# Designing a minibinder for an anti-sigma factor antagonist

The binder covers a mixed surface on an anti-sigma factor antagonist from Nocardiaceae: an acidic loop, a helix rich in small polar and hydrophobic side chains, and a nonpolar patch beside an arginine.

Target sequence: MPDSSSGPRFEIEVEAFGSTSVVTVIGDIDMTTTESFRSAIESALTASPTALVVDFTEVGFLGTSAMTVLVSAHDRVGEETSILVVANKPATRRPFELAGLTDVLSVHSTRTSAVESAQGSGPGTD

Starting minibinder, 87 residues: PPRLEDFSREILKSGLEFAKEDLEHYKEKGRYPPEEAEAAIRRIEEALKEGAPIEELRELIREVPEEIFEGLVLLRFYYIIRRRRAQ

Co-folded model of the target and the binder:
Amino acid sequence: MPDSSSGPRFEIEVEAFGSTSVVTVIGDIDMTTTESFRSAIESALTASPTALVVDFTEVGFLGTSAMTVLVSAHDRVGEETSILVVANKPATRRPFELAGLTDVLSVHSTRTSAVESAQGSGPGTD
Amino acid sequence: PPRLEDFSREILKSGLEFAKEDLEHYKEKGRYPPEEAEAAIRRIEEALKEGAPIEELRELIREVPEEIFEGLVLLRFYYIIRRRRAQ
């Protein structure tokens, strides 16, 4: 009998809301799932959005490889696309704080805050 | 004013925290890192605690497998320097 409880539970959804793309991740981002995450980010950027929201609310482990994907995406899009992340747990929030990425990416505690910031309430630095 | 030695120590401390979290995660998944990576990280932690000079710390860092310790903090450091040189 297959045991799905220990298999790679990793799901990504890419959605568009006007000029904002939202990537929602469920599961762990590590070296076994990084390419799926990278592909989702690339897919979300294909529409040339003004903002990309990456929601890590349901992520249990946010590995160093995920940071590399986000930095690469930021370098590629520059100022044309704002990259915002939702990180509401110490495990997902701390990597951004330790890496000093909060001065490069916009880090939010809730999806609502990130989406409102992306939709023109001005640059939120929090 | 930023001092290279102070900057490197704080980045190294953060990188060690990330490396240890990555190692623990892979151990839980049944993907164990090499024993030598764990030992090298321990030596770097001990050297940091004892106030070792930055040159000694850099030599110890070379003993850690790059995929484990080229973590977010050290990669960011190289990335920032390379951008400045490319300008």

All structures and binding outcomes here are computed predictions, and none has been measured. Each design modifies the current lead, initially the starting minibinder.

## Tyrosine in place of Arg31

Q: The binder's loop residue Arg31 rests against target Thr32. What does tyrosine do here?

A: Predicted affinity holds steady. The ring also meets Thr32, and binder Arg82 gains a salt bridge to target Asp103, but the current lead stays.

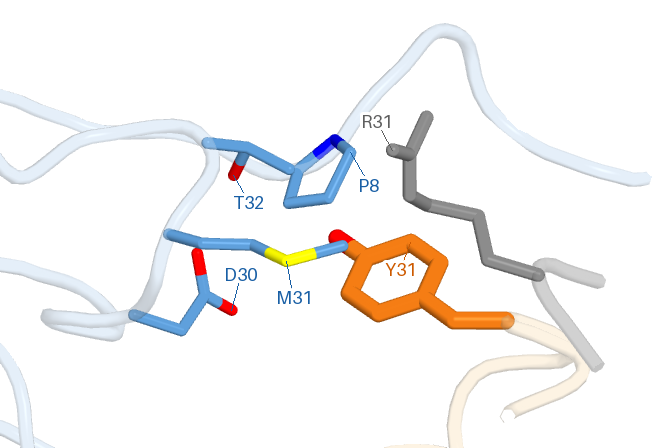
Tyrosine (orange) in place of Arg31 (gray), with target Asp30, Met31 and Thr32 in blue. Dashes in these pictures mark polar contacts in a single prediction; the text follows the consensus of the predictions, so the two can differ.

## Alanine in place of Gly71

Q: Gly71, in binder helix 4, grazes target Thr64. Does an added methyl group matter?

A: Predicted affinity is essentially unchanged, so glycine stays. Alanine finds no stable contact, and binder Arg31 leaves target Thr32.

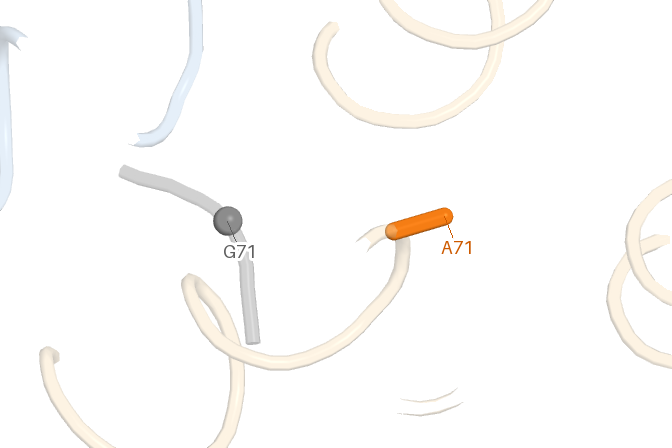
Alanine in place of Gly71, with the old binder overlaid on the new pose.

## Leucine in place of Phe18

Q: Phe18, in binder helix 1, lies against target Thr64, Pro95 and Leu98. How does leucine compare?

A: Predicted affinity increases, making this the current lead. Leucine keeps those partners and adds target Ala99, while binder Leu74 reaches target Val71. The smaller side chain may settle more easily into this patch.

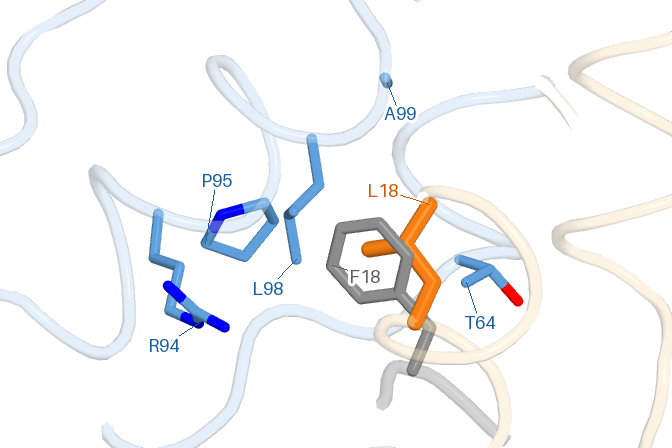
Leucine in place of Phe18, among target Thr64, Pro95, Leu98 and Ala99.

## Tryptophan in place of Tyr79

Q: Tyr79, in binder helix 4, has no stable target contact. What about a larger ring?

A: It makes little difference to predicted affinity, probably because tryptophan finds no partner either. Tyrosine stays.

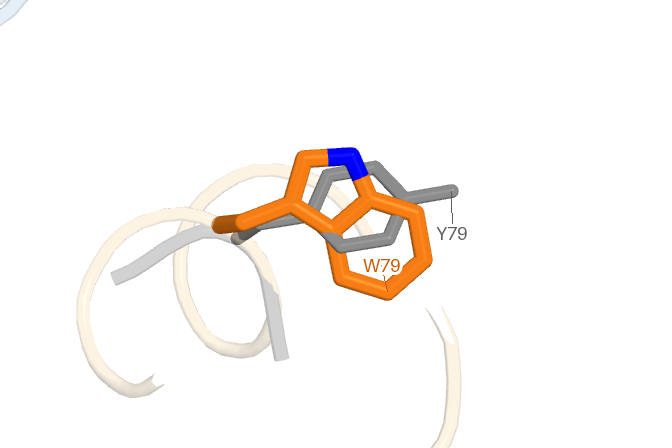
Tryptophan in place of the binder's Tyr79.

## Aspartate in place of Glu70

Q: Glu70, in binder helix 4, touches target Ser65. What if the acid is shorter?

A: Predicted affinity stays level, and glutamate is kept. The pose shifts and aspartate only brushes target Thr68, suggesting that the old contact contributes little.

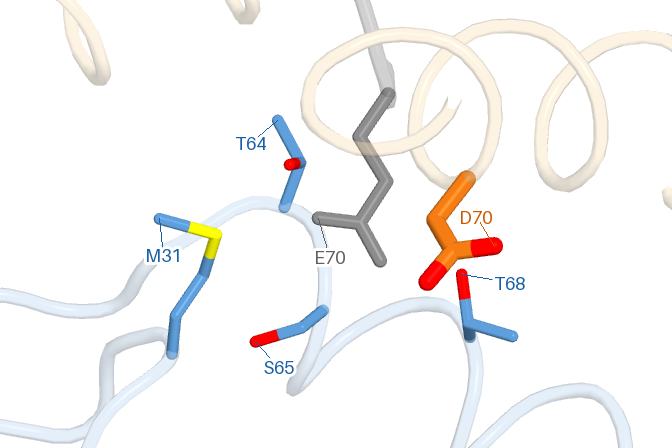
Aspartate in place of Glu70, near target Ser65 and Thr68.

## Valine in place of Leu18

Q: Binder Leu18 contacts target Thr64, Pro95, Leu98 and Ala99. How does a still smaller side chain fare?

A: Predicted affinity decreases, so leucine stays. Valine misses Pro95 and Ala99, and binder Leu74 loses target Val71. Valine is probably too short to span the patch.

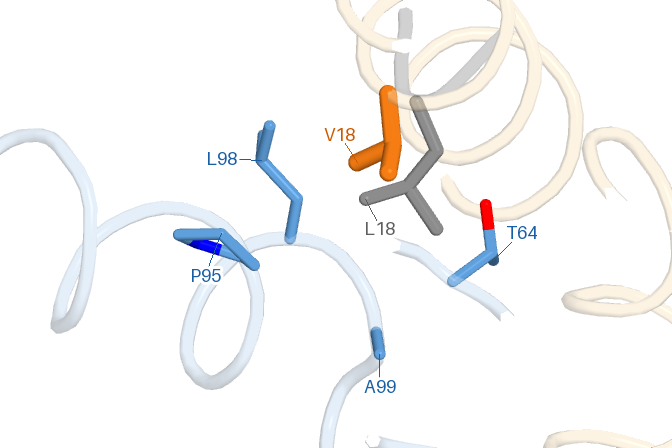
Valine in place of Leu18, with target Thr64, Pro95, Leu98 and Ala99.

## Lysine, leucine, leucine and asparagine in place of Glu17, Asp22, Tyr26 and Lys29

Q: In binder helix 1, Glu17 and Lys29 form salt bridges with target Arg94 and Asp28. Binder Asp22 hydrogen-bonds to target Thr64, and binder Tyr26 to the backbone of target Met31. What happens when all four change?

A: Predicted affinity decreases sharply, and the design is dropped. No reliable binding pose emerges. Removing so many polar pairings is the likely cause, though no single substitution can be blamed.

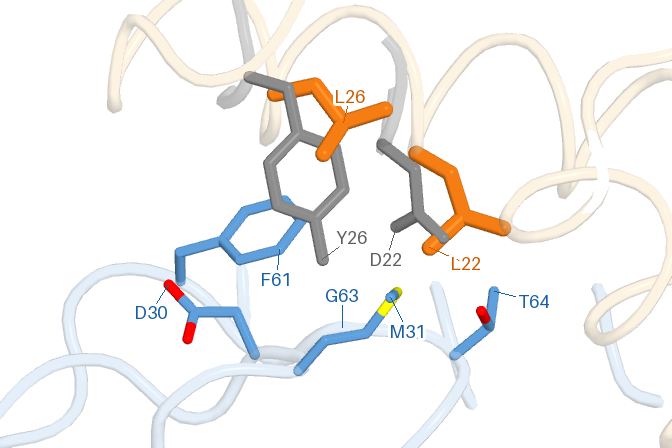
Leucines in place of Asp22 and Tyr26, overlaid on the earlier pose beside target Asp30, Met31 and Thr64.

## Valine in place of Leu74

Q: Leu74, in binder helix 4, leans on target Met67 and Val71. Does its length matter?

A: Predicted affinity barely moves, and leucine remains. Valine keeps Met67 and trades Val71 for target Thr68, apparently an even exchange.

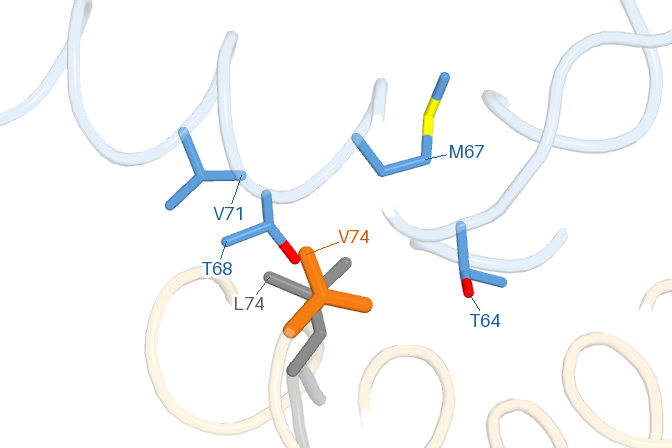
Valine in place of Leu74, facing target Met67, Thr68 and Val71.

## Aspartate, isoleucine, alanine and phenylalanine in place of Glu21, Glu67, Gly71 and Tyr78

Q: Glu21, in binder helix 1, pairs with target Arg94. In helix 4, Glu67 touches target Met31, Gly71 grazes target Thr64, and Tyr78 meets target Val71, Leu101 and Val104. What does this combination do?

A: Predicted affinity increases, and all four substitutions enter the current lead. Asp21 keeps the salt bridge and also nestles against Arg94, while Phe78 moves to target Ala99, which binder Leu18 releases. Ile67 has no stable contact, and Ala71 only grazes Thr64. A closer fit at Arg94 may help, but the credit cannot be divided.

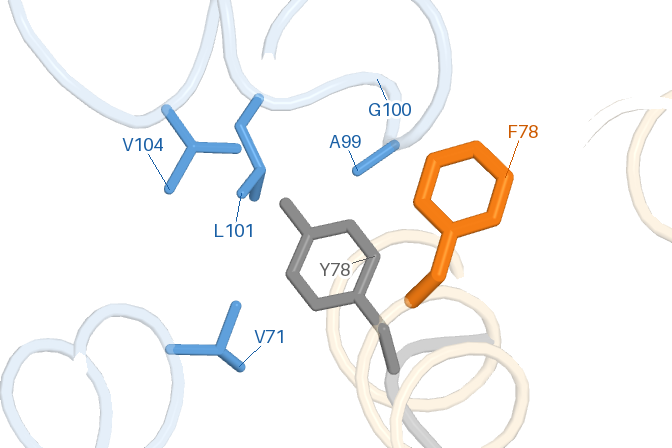
Phenylalanine in place of Tyr78, with target Val71, Ala99, Leu101 and Val104.

## Lysine, phenylalanine, arginine and glutamate in place of Glu17, Tyr26, Phe77 and Arg84

Q: Binder Glu17 pairs with target Arg94, and binder Tyr26 hydrogen-bonds to target Met31. In helix 4, Phe77 touches target Val71 and Arg84 pairs with target Asp75. What follows from replacing them together?

A: A large decrease in predicted affinity rules the design out. Both salt bridges and the hydrogen bond vanish, and Arg77 scarcely reaches Val71. The two charge reversals plausibly add repulsion, though neither is tested alone.

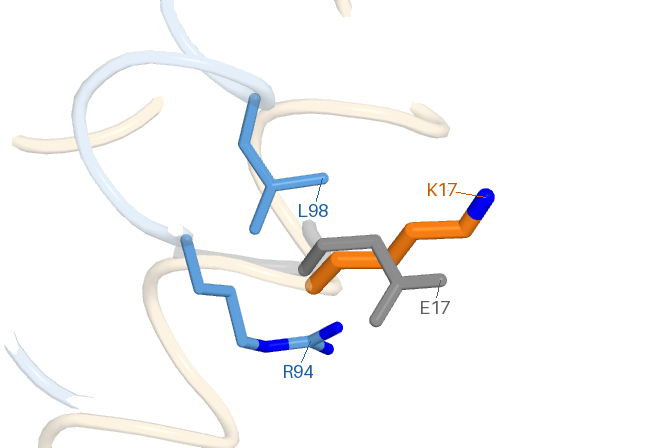
Lysine in place of Glu17, beside target Arg94 and Leu98.

## Phenylalanine in place of Leu18

Q: Binder Leu18 now touches target Pro95 and Leu98. What if the original ring returns?

A: Predicted affinity is about the same, so leucine stays. The ring adds target Met67 and Ala99. Leucine's earlier advantage seems to depend on the surrounding residues.

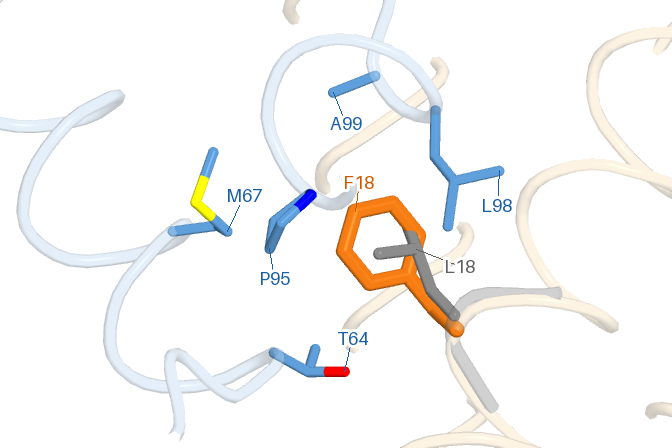
Phenylalanine in place of Leu18, among target Met67, Pro95, Leu98 and Ala99.

## Arginine in place of Asp22

Q: Binder Asp22 hydrogen-bonds to both the backbone and side chain of target Thr64. How does a long, positive residue behave here?

A: Predicted affinity decreases steeply, and aspartate is kept. Arginine touches Thr64 but makes neither bond, and binder His25 and Arg31 lose packing against the target's acidic loop. The site probably needs a compact hydrogen-bond acceptor.

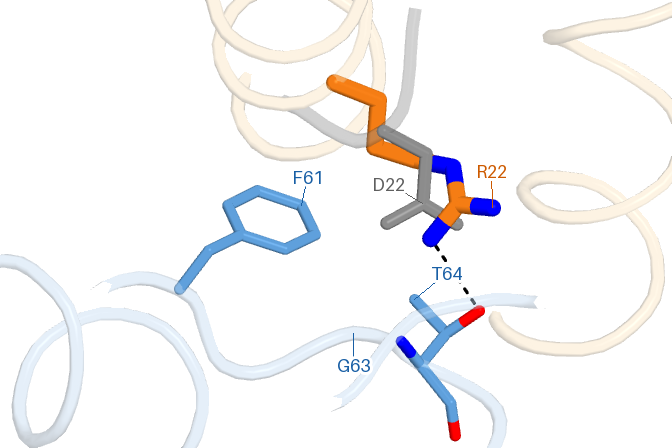
Arginine in place of Asp22, near target Phe61, Gly63 and Thr64.

## Leucine in place of Lys29

Q: Binder Lys29 forms a salt bridge with target Asp28. What does a nonpolar side chain do?

A: It decreases predicted affinity, so lysine stays. Leucine merely brushes target Asp30, and the missing charge pair is the likely cost.

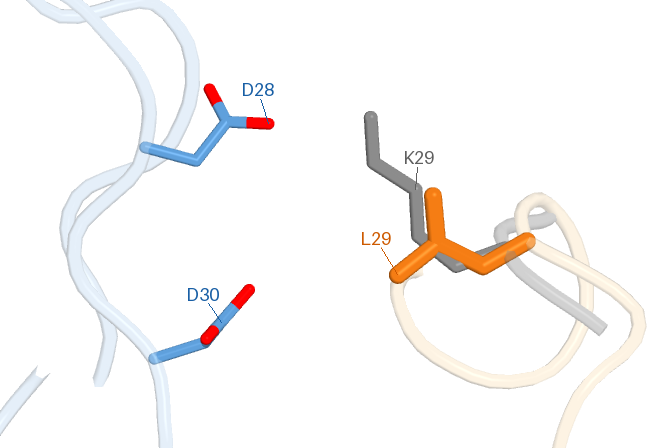
Leucine in place of Lys29, beside target Asp28 and Asp30.

## Histidine in place of Gly15

Q: Gly15, in binder helix 1, has no stable target contact. What comes of adding a side chain?

A: Predicted affinity increases, and histidine joins the current lead. It has no stable contact either, but the pose shifts: binder Leu18, Ile67 and Ala71 settle onto target Ala99, Met31 and Thr64, respectively, while binder Leu74 and Phe78 lose contacts. The benefit seems indirect, perhaps because replacing flexible glycine steadies the helix.

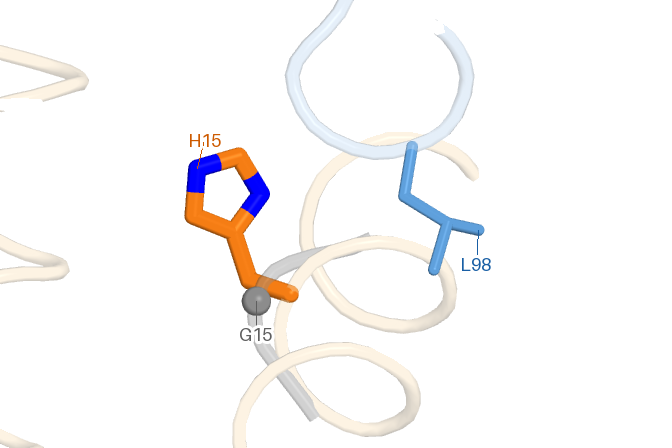
Histidine in place of Gly15, near target Leu98.

## Tyrosine in place of Arg31, in a new setting

Q: Binder Arg31 now forms a salt bridge with target Asp30 as well as touching target Thr32. How does tyrosine fare here?

A: Predicted affinity decreases, and arginine remains. The ring meets target Met31 and Thr32, but the salt bridge and several helix 4 contacts disappear. Arginine had no such bridge to lose earlier, which may explain the different outcome.

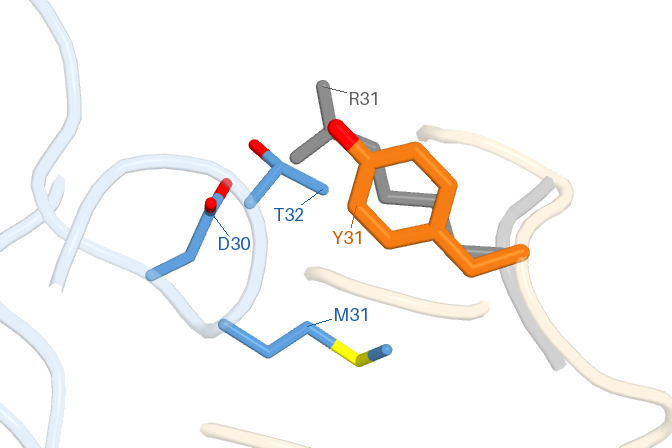
Tyrosine in place of Arg31, with target Asp30, Met31 and Thr32.

## Glycine in place of Ser14

Q: Ser14, in binder helix 1, sits against target Leu98. What if its side chain goes?

A: The result is a decrease in predicted affinity, so serine stays. Glycine hardly reaches Leu98, the pose shifts, and binder Ala71 loses its backbone hydrogen bond to target Thr68. Lost packing and a looser helix could both contribute.

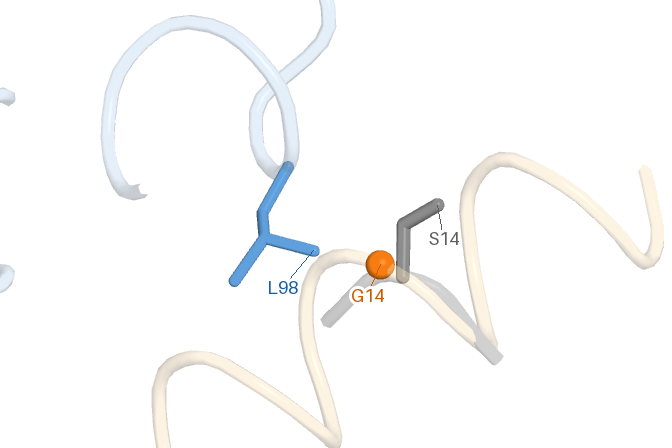
Glycine in place of Ser14, beside target Leu98.

## Tyrosine, valine, tyrosine and tyrosine in place of His15, Leu18, Arg58 and Phe78

Q: Binder His15 and Arg58, the latter in helix 3, lack stable target contacts. Binder Leu18 covers target Pro95, Leu98 and Ala99, while binder Phe78 meets target Val71 and Ser72. What is the combined effect?

A: Predicted affinity decreases greatly, and the current lead stands. In a shifted pose, Tyr15 hydrogen-bonds to the Ala99 backbone, Tyr78 moves to target Gly100, and Tyr58 finds no partner. Val18 keeps only Leu98, and binder Arg31 loses its salt bridge. Valine is a suspect given its earlier result, but its share here is unknown.

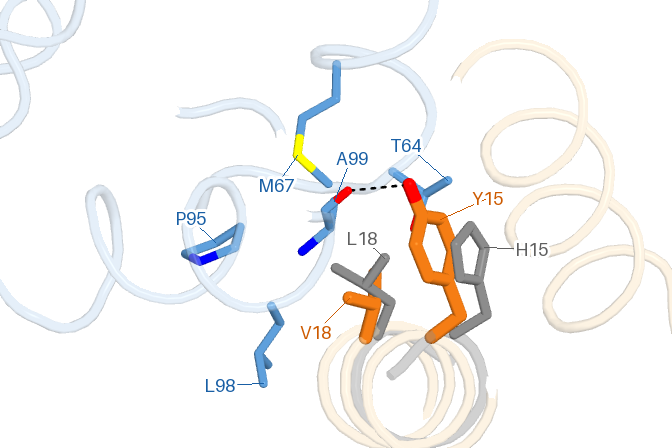
Valine in place of Leu18 and tyrosine in place of His15, near target Pro95, Leu98 and Ala99.

## The final design

The best design overall is the one that adds His15, and it also carries Leu18, Asp21, Ile67, Ala71 and Phe78. Its predicted affinity is far above that of the starting minibinder, and its interface is modelled with confidence.

Final sequence: PPRLEDFSREILKSHLELAKDDLEHYKEKGRYPPEEAEAAIRRIEEALKEGAPIEELRELIREVPEIIFEALVLLRFFYIIRRRRAQ

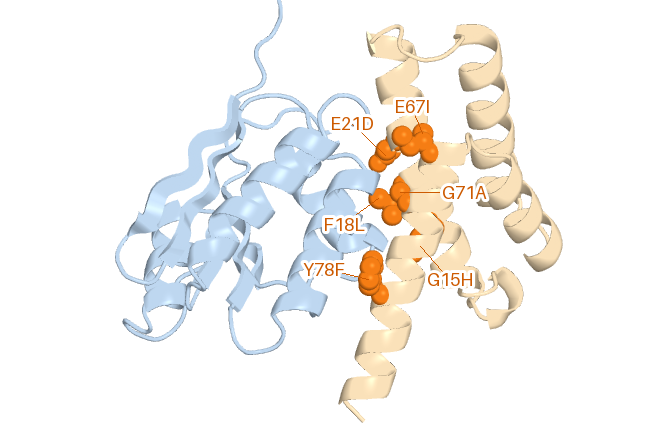
The final complex, with the target pale blue, the binder pale orange and substituted side chains as orange spheres.

## What this target wants

The predictions favor matched polar groups along binder helix 1 and the following loop. Binder Asp22 accepts hydrogen bonds from target Thr64, and positive side chains at 29 and 31 pair with target Asp28 and Asp30. Acids at 17 and 21 meet target Arg94, and binder Tyr26 bonds to the backbone of target Met31, though these three positions change only in combinations.

For the patch around target Leu98, they favor leucine or phenylalanine at binder position 18, with serine at 14 and histidine at 15 nearby. Helix 4 supplies largely nonpolar packing around target Val71 and tolerates each conservative substitution tried alone.

The predictions argue against reversing or removing the paired charges, shortening position 18 to valine, and having glycine at 14 or 15.